# Fitting a minibinder to a cytidyltransferase-like domain

The site on this cytidyltransferase-like domain-containing protein poses a mixed chemical problem. Greasy side chains lie among charged ones, beside a strand whose backbone offers hydrogen bonds. A binder must cover nonpolar surface while making up for any water it strips from polar groups.

Target sequence: MGQIVYTGGTFDLIHSGHVRFLQACRKIAGHDGTVVVSLNTDEFISAYKGKPPVMSFGERKEVLQALRCVDRVVANVGGADSKPAILDVMPDFVVIGSDWAIRDYYAQMQFTQAWLDDLEITLLYVPYTEGISTTDLKKRIVTSQVKLD

Starting binder, 93 residues: MKRPFDLTEISAQIVSESKDGKYILAIYISDDGKSLLIVPLPYEENKDKTTNEILDIGFEKGEEELKKNPYYDGVYHSDDLKDLSKLVREYKR

Folding the sequences together gives this model.
């Protein structure tokens, strides 16, 4: 049985940076493995950011499920606490696309290295793609509307 | 029956930690997904570096080791990656 890779996120306005990250997850899982995305709910995103995502949960899930590199999309039922969603999946790897220099990932995900070790889960960090972000895409939309004047 | 690892043909770059907490691991996956290069870096000297800085250092160190010995013991082979978790979790150097 192949490796199970878990990654959590919002994936609003899915772009090539998201695709490259998920393709890395696919490589880690191997061709026999499984890539599971734990997708943040509209309610959690609204509570955290003060506004809903541009794309609804259903829209984000539909796009993710169409990607060749994603096998399953599940709802992140624990909100800020990643442990319930991780336990529901029981992955071999939890993959984070964040910068290593910020060592508060355990606090952000609300788990410890000891908890991961007890479950035989390995935490992996994959580099982010520079110059591509949902924020940059939103800025492009605003800028292009100015040009229409 | 080891095969040499080619750092110019990698499909993924990953950072992890050794289970004993002594090392940050720079990990390179071959294009065919059947080989790994694991380059350990001392944790205390590298803990404040970014993921990209760690991978750059690991790449340079890996190149140097492979030039000295194409059968460098940081190279691991598998028909698939089902053992990656075990190799990283059980890393002892």
């Amino acid at each position: 049985m192949g490796q199970i890779v878990y990654t959590g996120g919002t994936f609003d306005l899915i772009h090539s940076g998201h695709v490259r990250f998920l393709q890395a997850c696919r490589k880690i899982a191997g061709h026999d493995g499984t890539v599971v995305v734990s997708l943040n709910t509209d309610e959690f995103i609204s509570a955290y950011k003060g506004k809903p995502p541009v794309m609804s949960f259903g829209e984000r899930k539909e796009v993710l499920q169409a990607l060749r590199c994603v096998d399953r999309v599940v709802a992140n039922v624990g909100g800020a606490d990643s442990k319930p969603a991780i336990l529901d999946v029981m992955p071999d790897f939890v993959v984070i696309g964040s910068d290593w220099a910020i060592r508060d990932y355990y606090a952000q995900m609300q788990f410890t290295q000891a908890w991961l070790d007890d479950l035989e889960i390995t935490l992996l960090y994959v580099p982010y793609t520079e110059g591509i972000s949902t924020t940059d895409l939103k800025k492009r939309i605003v800028t292009s509307q100015v040009k229409l004047d | 029956m080891k095969r040499p690892f080619d750092l110019t043909e990698i499909s993924a770059q990953i950072v992890s930690e050794s289970k004993d907490g002594k090392y940050i691991l720079a990990i390179y996956i071959s294009d065919d997904g059947k080989s790994l290069l694991i380059v350990p870096l001392p944790y205390e000297e590298n803990k404040d570096k970014t993921t990209n800085e760690i991978l750059d250092i690991g790449f340079e160190k890996g190149e140097e080791e492979l030039k000295k010995n194409p059968y460098y013991d940081g190279v691991y082979h598998s028909d698939d990656l089902k053992d990656l978790s075990k190799l990283v979790r059980e890393y002892k150097r």

Nothing here is measured in a laboratory: structures and outcomes alike are computed predictions. Each variant makes one change to the parent, the best design so far, and is compared with it.

## 1. Y91R

What happens when a loop tyrosine near the binder's end becomes arginine?

Result: The change is predicted to be harmless. Neither residue keeps in contact with the target. Elsewhere, several contacts with target Trp100 disappear and new hydrogen bonds form, with no net benefit. The starting design remains the parent.

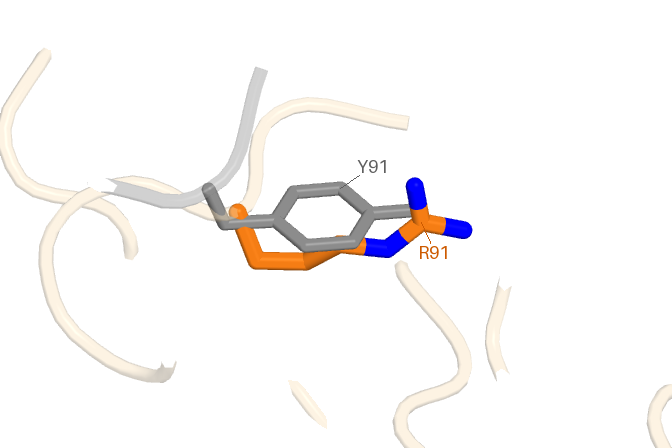
Y91R, with no target residue near enough to draw; close-ups show old side chains in gray, new ones in orange and target residues in blue. Dashes in these pictures mark polar contacts in a single prediction; the description keeps to bonds found in a majority of the models.

## 2. I14K

How does lysine fare in place of isoleucine on the binder's first strand?

Result: This variant is expected to be a far weaker binder. Binder Ile14 rests against target Ile28 and Leu124. With lysine the binder adopts a different pose, in which Lys14 meets target Thr122 and Leu124 and hydrogen-bonds to the Leu123 backbone. A charged group probably suits the original greasy patch poorly. Ile14 stays.

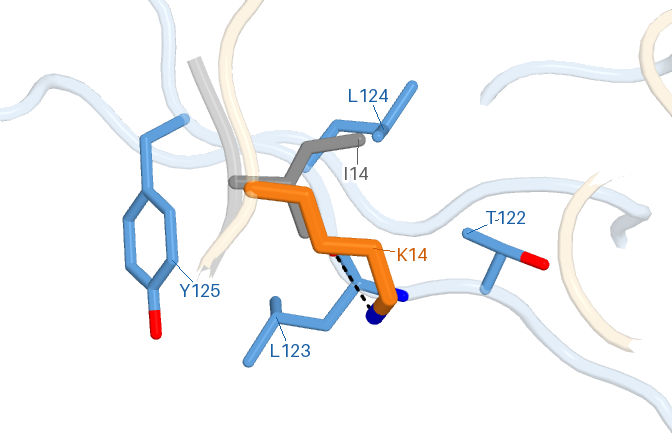
I14K with target Thr122, Leu123, Leu124 and Tyr125, the old binder overlaid on the new pose.

## 3. D80N

What does removing a negative charge from the binder's second helix do?

Result: Predicted binding is about the same. Binder Asp80 sits near the like charge of target Asp32, while asparagine makes no lasting contact. Any repulsion seems to cost little, and the change is not kept.

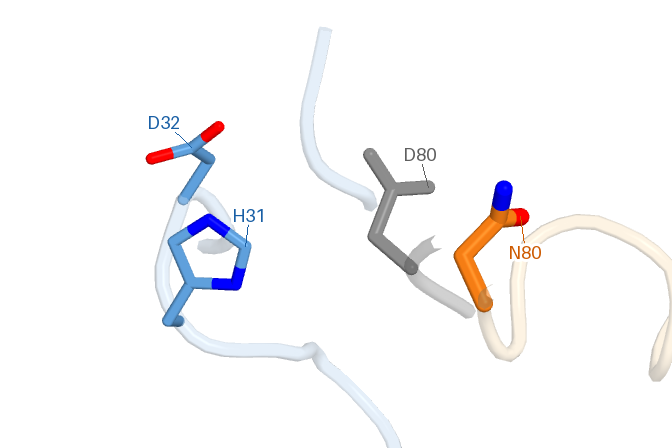
D80N with target His31 and Asp32.

## 4. I24F

What follows from putting an aromatic ring on the binder's second strand?

Result: It is expected neither to help nor to hurt. Binder Ile24 touches target Trp100, whereas phenylalanine touches target Ile102. One nonpolar partner replaces another, apparently an even trade, so the parent stands.

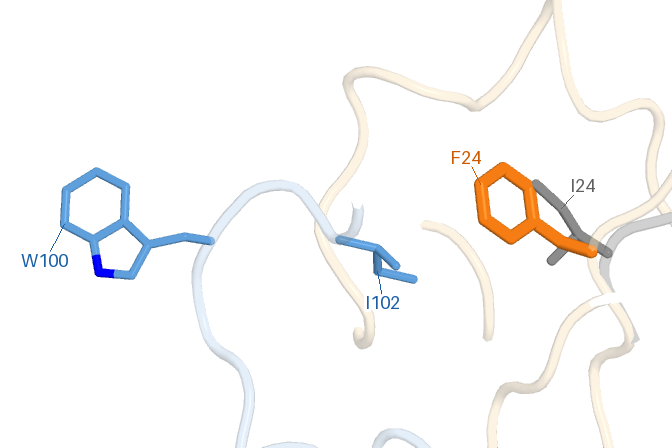
I24F with target Trp100 and Ile102.

## 5. S85E

How does glutamate compare with serine in the binder's second helix?

Result: The swap is predicted to be harmless. Both residues lie against target Phe93. Glutamate also brings its charge near target Asp92, but its flexible side chain may let water soften the repulsion. Ser85 is retained.

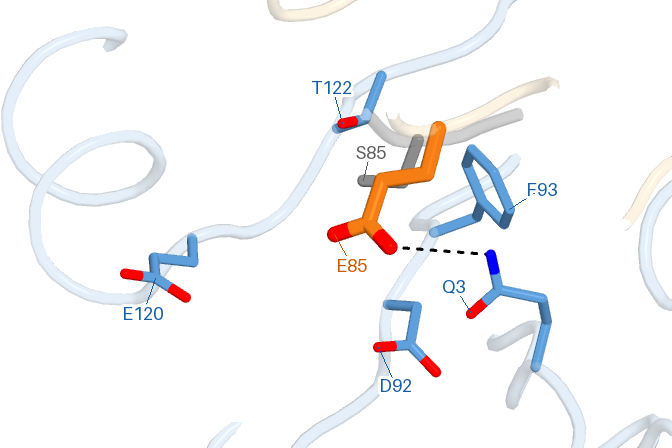
S85E with target Gln3, Asp92, Phe93, Glu120 and Thr122.

## 6. S11D

What is the effect of an acid on the binder's first strand?

Result: The variant is predicted to bind about as tightly as the parent. Aspartate keeps serine's contact with target Lys27 and adds a salt bridge to it. Exposed ion pairs often gain little over separate hydration, which may apply here. The change is set aside.

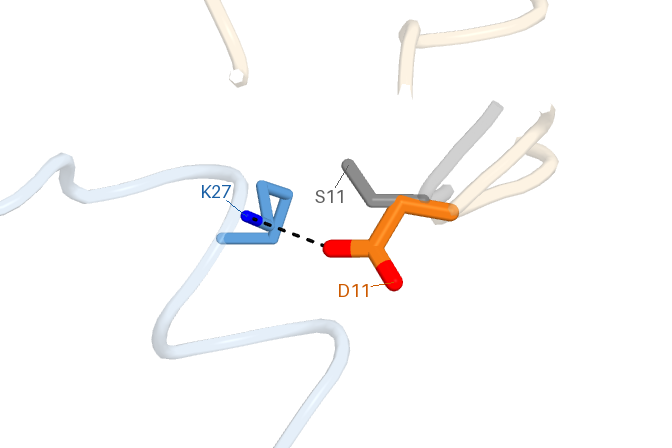
S11D with target Lys27.

## 7. K82E

What comes of reversing a charge in the binder's second helix?

Result: No real change in binding is expected. Binder Lys82 only grazes target Gln3. Glutamate lies against target Met1 and hydrogen-bonds to its backbone, but binder Leu84 loses contact with target Phe93. These shifts may offset each other, and Lys82 stays.

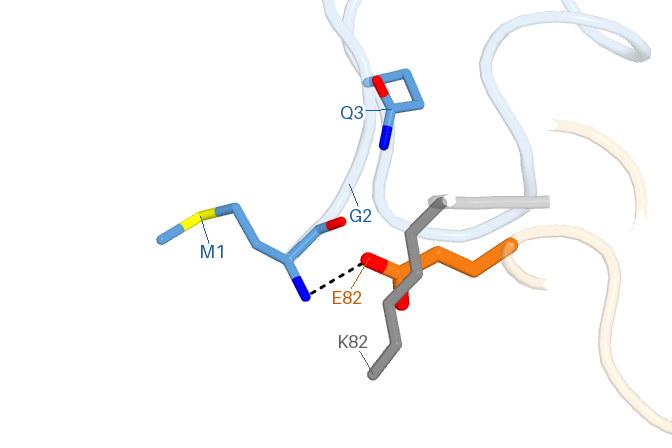
K82E with target Met1, Gly2 and Gln3.

## 8. K49L

How does leucine do in place of a lysine in a binder loop?

Result: Leucine is predicted to be harmless. Like lysine, it only brushes target Trp100 and Ala101, so it probably buries too little surface to matter. The parent is unchanged.

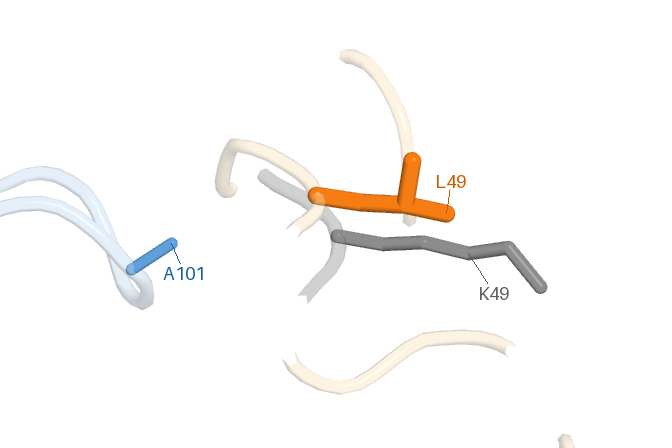
K49L with target Ala101.

## 9. K47Y

What about tyrosine at another lysine in that loop?

Result: The variant is expected to be neither a stronger nor a weaker binder. The backbone of binder Lys47 hydrogen-bonds to target Trp100. Tyrosine gives up that bond and leans on target Arg103, a seemingly equal exchange that is not adopted.

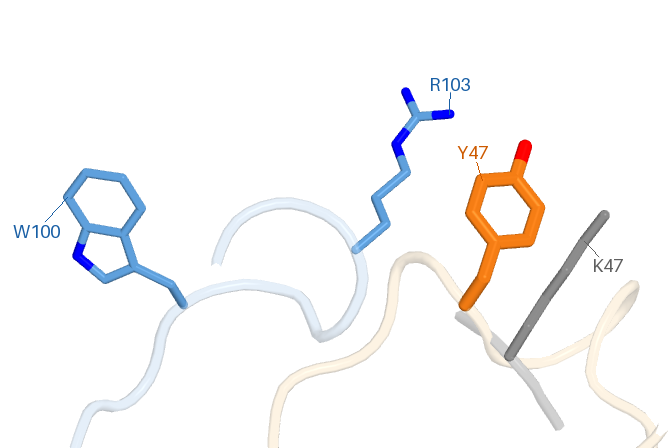
K47Y with target Trp100 and Arg103.

## 10. V15I

What does one extra carbon on the binder's first strand do?

Result: Predicted binding holds steady. Valine and isoleucine both touch target Tyr125 and share a backbone-to-backbone hydrogen bond with it, though isoleucine loses the contact with target Trp100. Both branched residues suit a strand, which may explain why the pairing survives. Val15 stays.

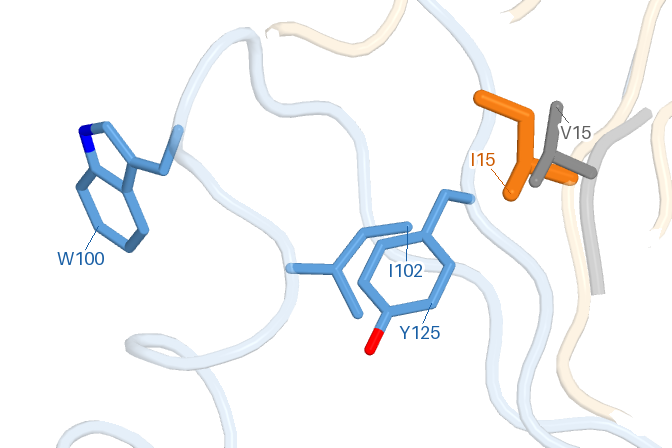
V15I with target Trp100, Ile102 and Tyr125.

## 11. R89S

What happens when an arginine in the binder's second helix shrinks to serine?

Result: The change is predicted to be harmless. Binder Arg89 lies along target Glu120, while serine only skims target Thr122. The arginine contact appears dispensable, but with nothing gained the parent remains.

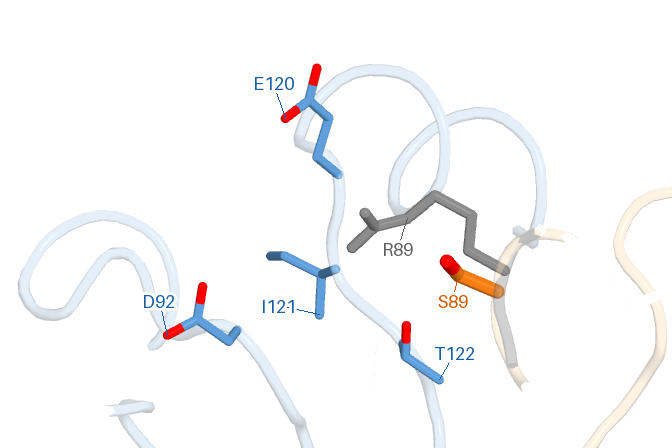
R89S with target Asp92, Glu120, Ile121 and Thr122.

## 12. R89Y

And if the same arginine becomes tyrosine?

Result: Again, predicted binding hardly moves. The ring trades contact with target Glu120 for glancing touches on target Asp117 and Thr122. Since small, aromatic and charged residues fare alike, this position probably contributes little. Arg89 is retained.

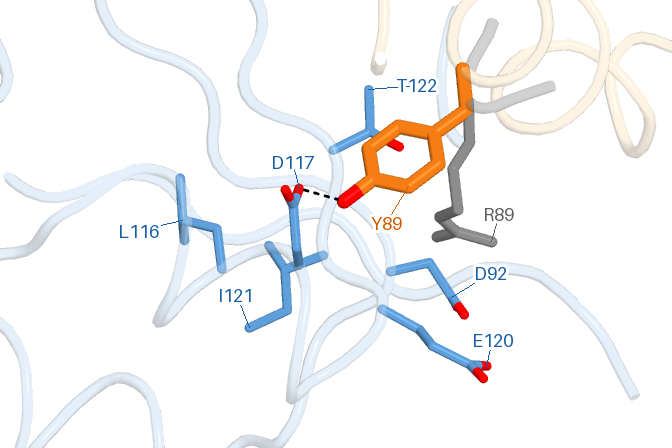
R89Y with target Asp92, Leu116, Asp117, Glu120, Ile121 and Thr122.

## 13. T51L

How does leucine compare with threonine in the binder's first helix?

Result: This variant is predicted to bind more tightly. Binder Thr51 hydrogen-bonds through its backbone to target Asp99, bonds to the backbone of target Trp100, and touches target Pro127. Leucine gives up those bonds and nestles against target Ser98, Tyr125 and Pro127. Covering the tyrosine and proline rings with a larger nonpolar group plausibly outweighs the loss.

Binder Val15, Glu17 and Ile24 also leave target Trp100, with Ile24 now meeting target Ile102. The first and third variants lose the same tryptophan contacts without benefit, so that loss alone is an unlikely explanation. T51L is carried forward in the new parent.

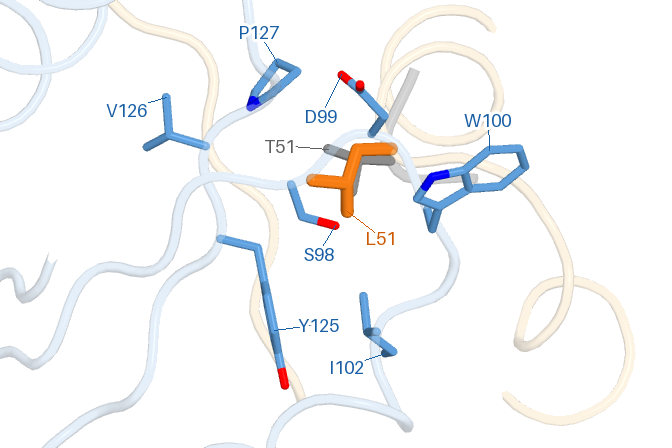
T51L with target Ser98, Asp99, Trp100, Ile102, Tyr125, Val126 and Pro127.

## 14. E65Y

What does tyrosine do in place of a glutamate farther along that helix?

Result: It is expected neither to help nor to hurt. Neither residue holds a contact with the target, which probably explains the indifference. The parent keeps only T51L.

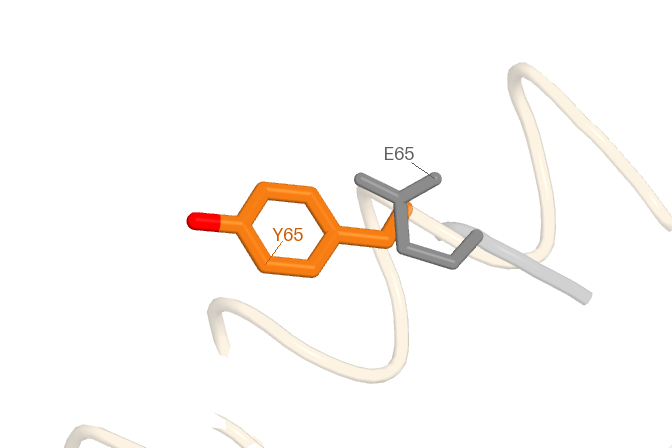
E65Y, with no target residue near enough to draw.

## 15. S11W

How does tryptophan fare in place of serine on the binder's first strand?

Result: The change is expected to hurt. Tryptophan touches target Lys27 just as serine does, and binder Lys19 gains a contact with target Asp117, so the contacts do not explain the loss. Aspartate is tolerated here in the earlier parent, suggesting that bulk may be the trouble. Ser11 stays.

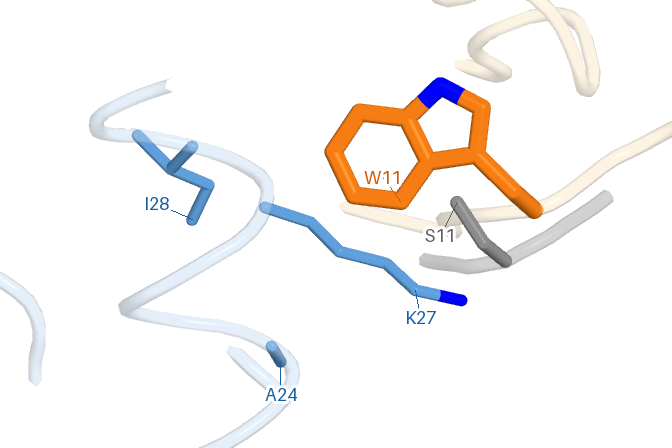
S11W with target Ala24, Lys27 and Ile28.

## 16. A12L

What happens when the neighbouring alanine grows into leucine?

Result: The variant is expected to be a stronger binder. Binder Ala12 touches target Lys27, whereas leucine reaches Ala24 and Ile28 on the same target helix. Their nonpolar surfaces suit leucine, and burying them is the likely gain. Binder Ser11 also trades its packing against target Lys27 for a hydrogen bond from its backbone. A12L joins T51L in the parent.

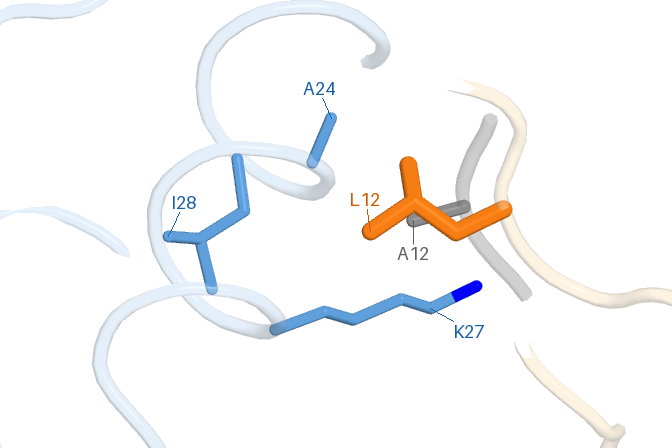
A12L with target Ala24, Lys27 and Ile28.

## 17. D48N

What does neutralizing an aspartate in a binder loop do?

Result: The change is predicted to be harmless. Binder Asp48 forms a salt bridge with target Arg103. Asparagine still touches that arginine and hydrogen-bonds to it, so a neutral polar partner seems sufficient. The parent keeps Asp48.

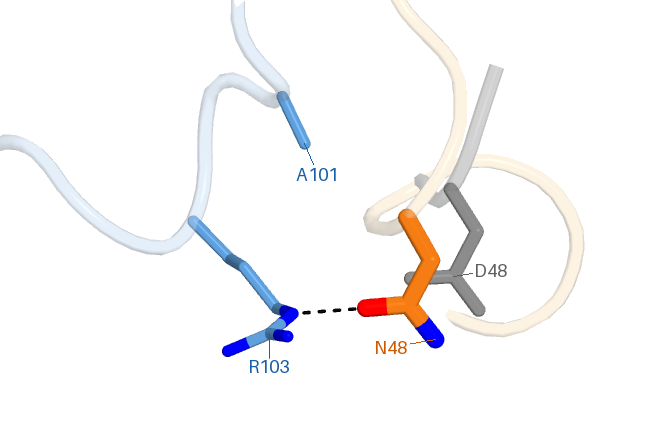
D48N with target Ala101 and Arg103.

## What does this target want from a binder?

The best design carries T51L and A12L. It is predicted to bind far more tightly than the starting design, and its interface is modelled with confidence.

Final binder: MKRPFDLTEISLQIVSESKDGKYILAIYISDDGKSLLIVPLPYEENKDKTLNEILDIGFEKGEEELKKNPYYDGVYHSDDLKDLSKLVREYKR

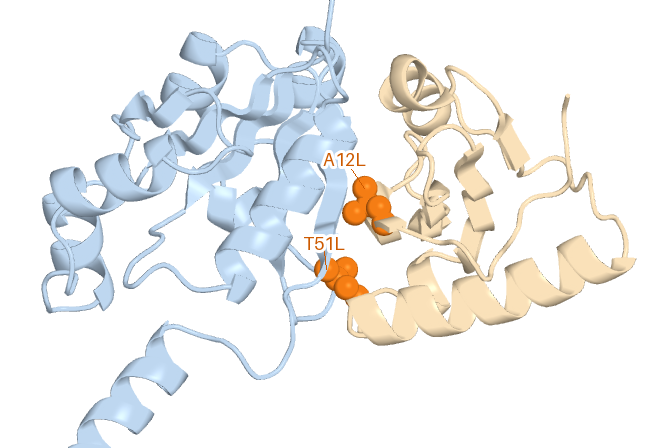
The final complex, with the target in pale blue, the binder in pale orange and the changed side chains as orange spheres.

The predictions favor medium-sized nonpolar side chains where they can reach nonpolar target surface. Binder Leu12 covers target Ala24 and Ile28, binder Ile14 meets target Leu124, and binder Leu51 sits among target Ser98, Ile102, Tyr125 and Pro127. Between these patches, binder Val15 and Ser16 hydrogen-bond to the target backbone at Tyr125 and Leu123, and either valine or isoleucine serves at position 15.

Binder Ile24 and Leu55 add nonpolar contacts with target Ile102 and Pro127. Binder Leu84 and Val88 do likewise with target Phe93 and Thr122, though neither is varied here.

The predictions disfavor lysine at binder position 14 and tryptophan at position 11, where a small polar residue fares better. They give little reward for adjusting peripheral charges, adding an exposed salt bridge, or placing greasy residues where they scarcely reach the target.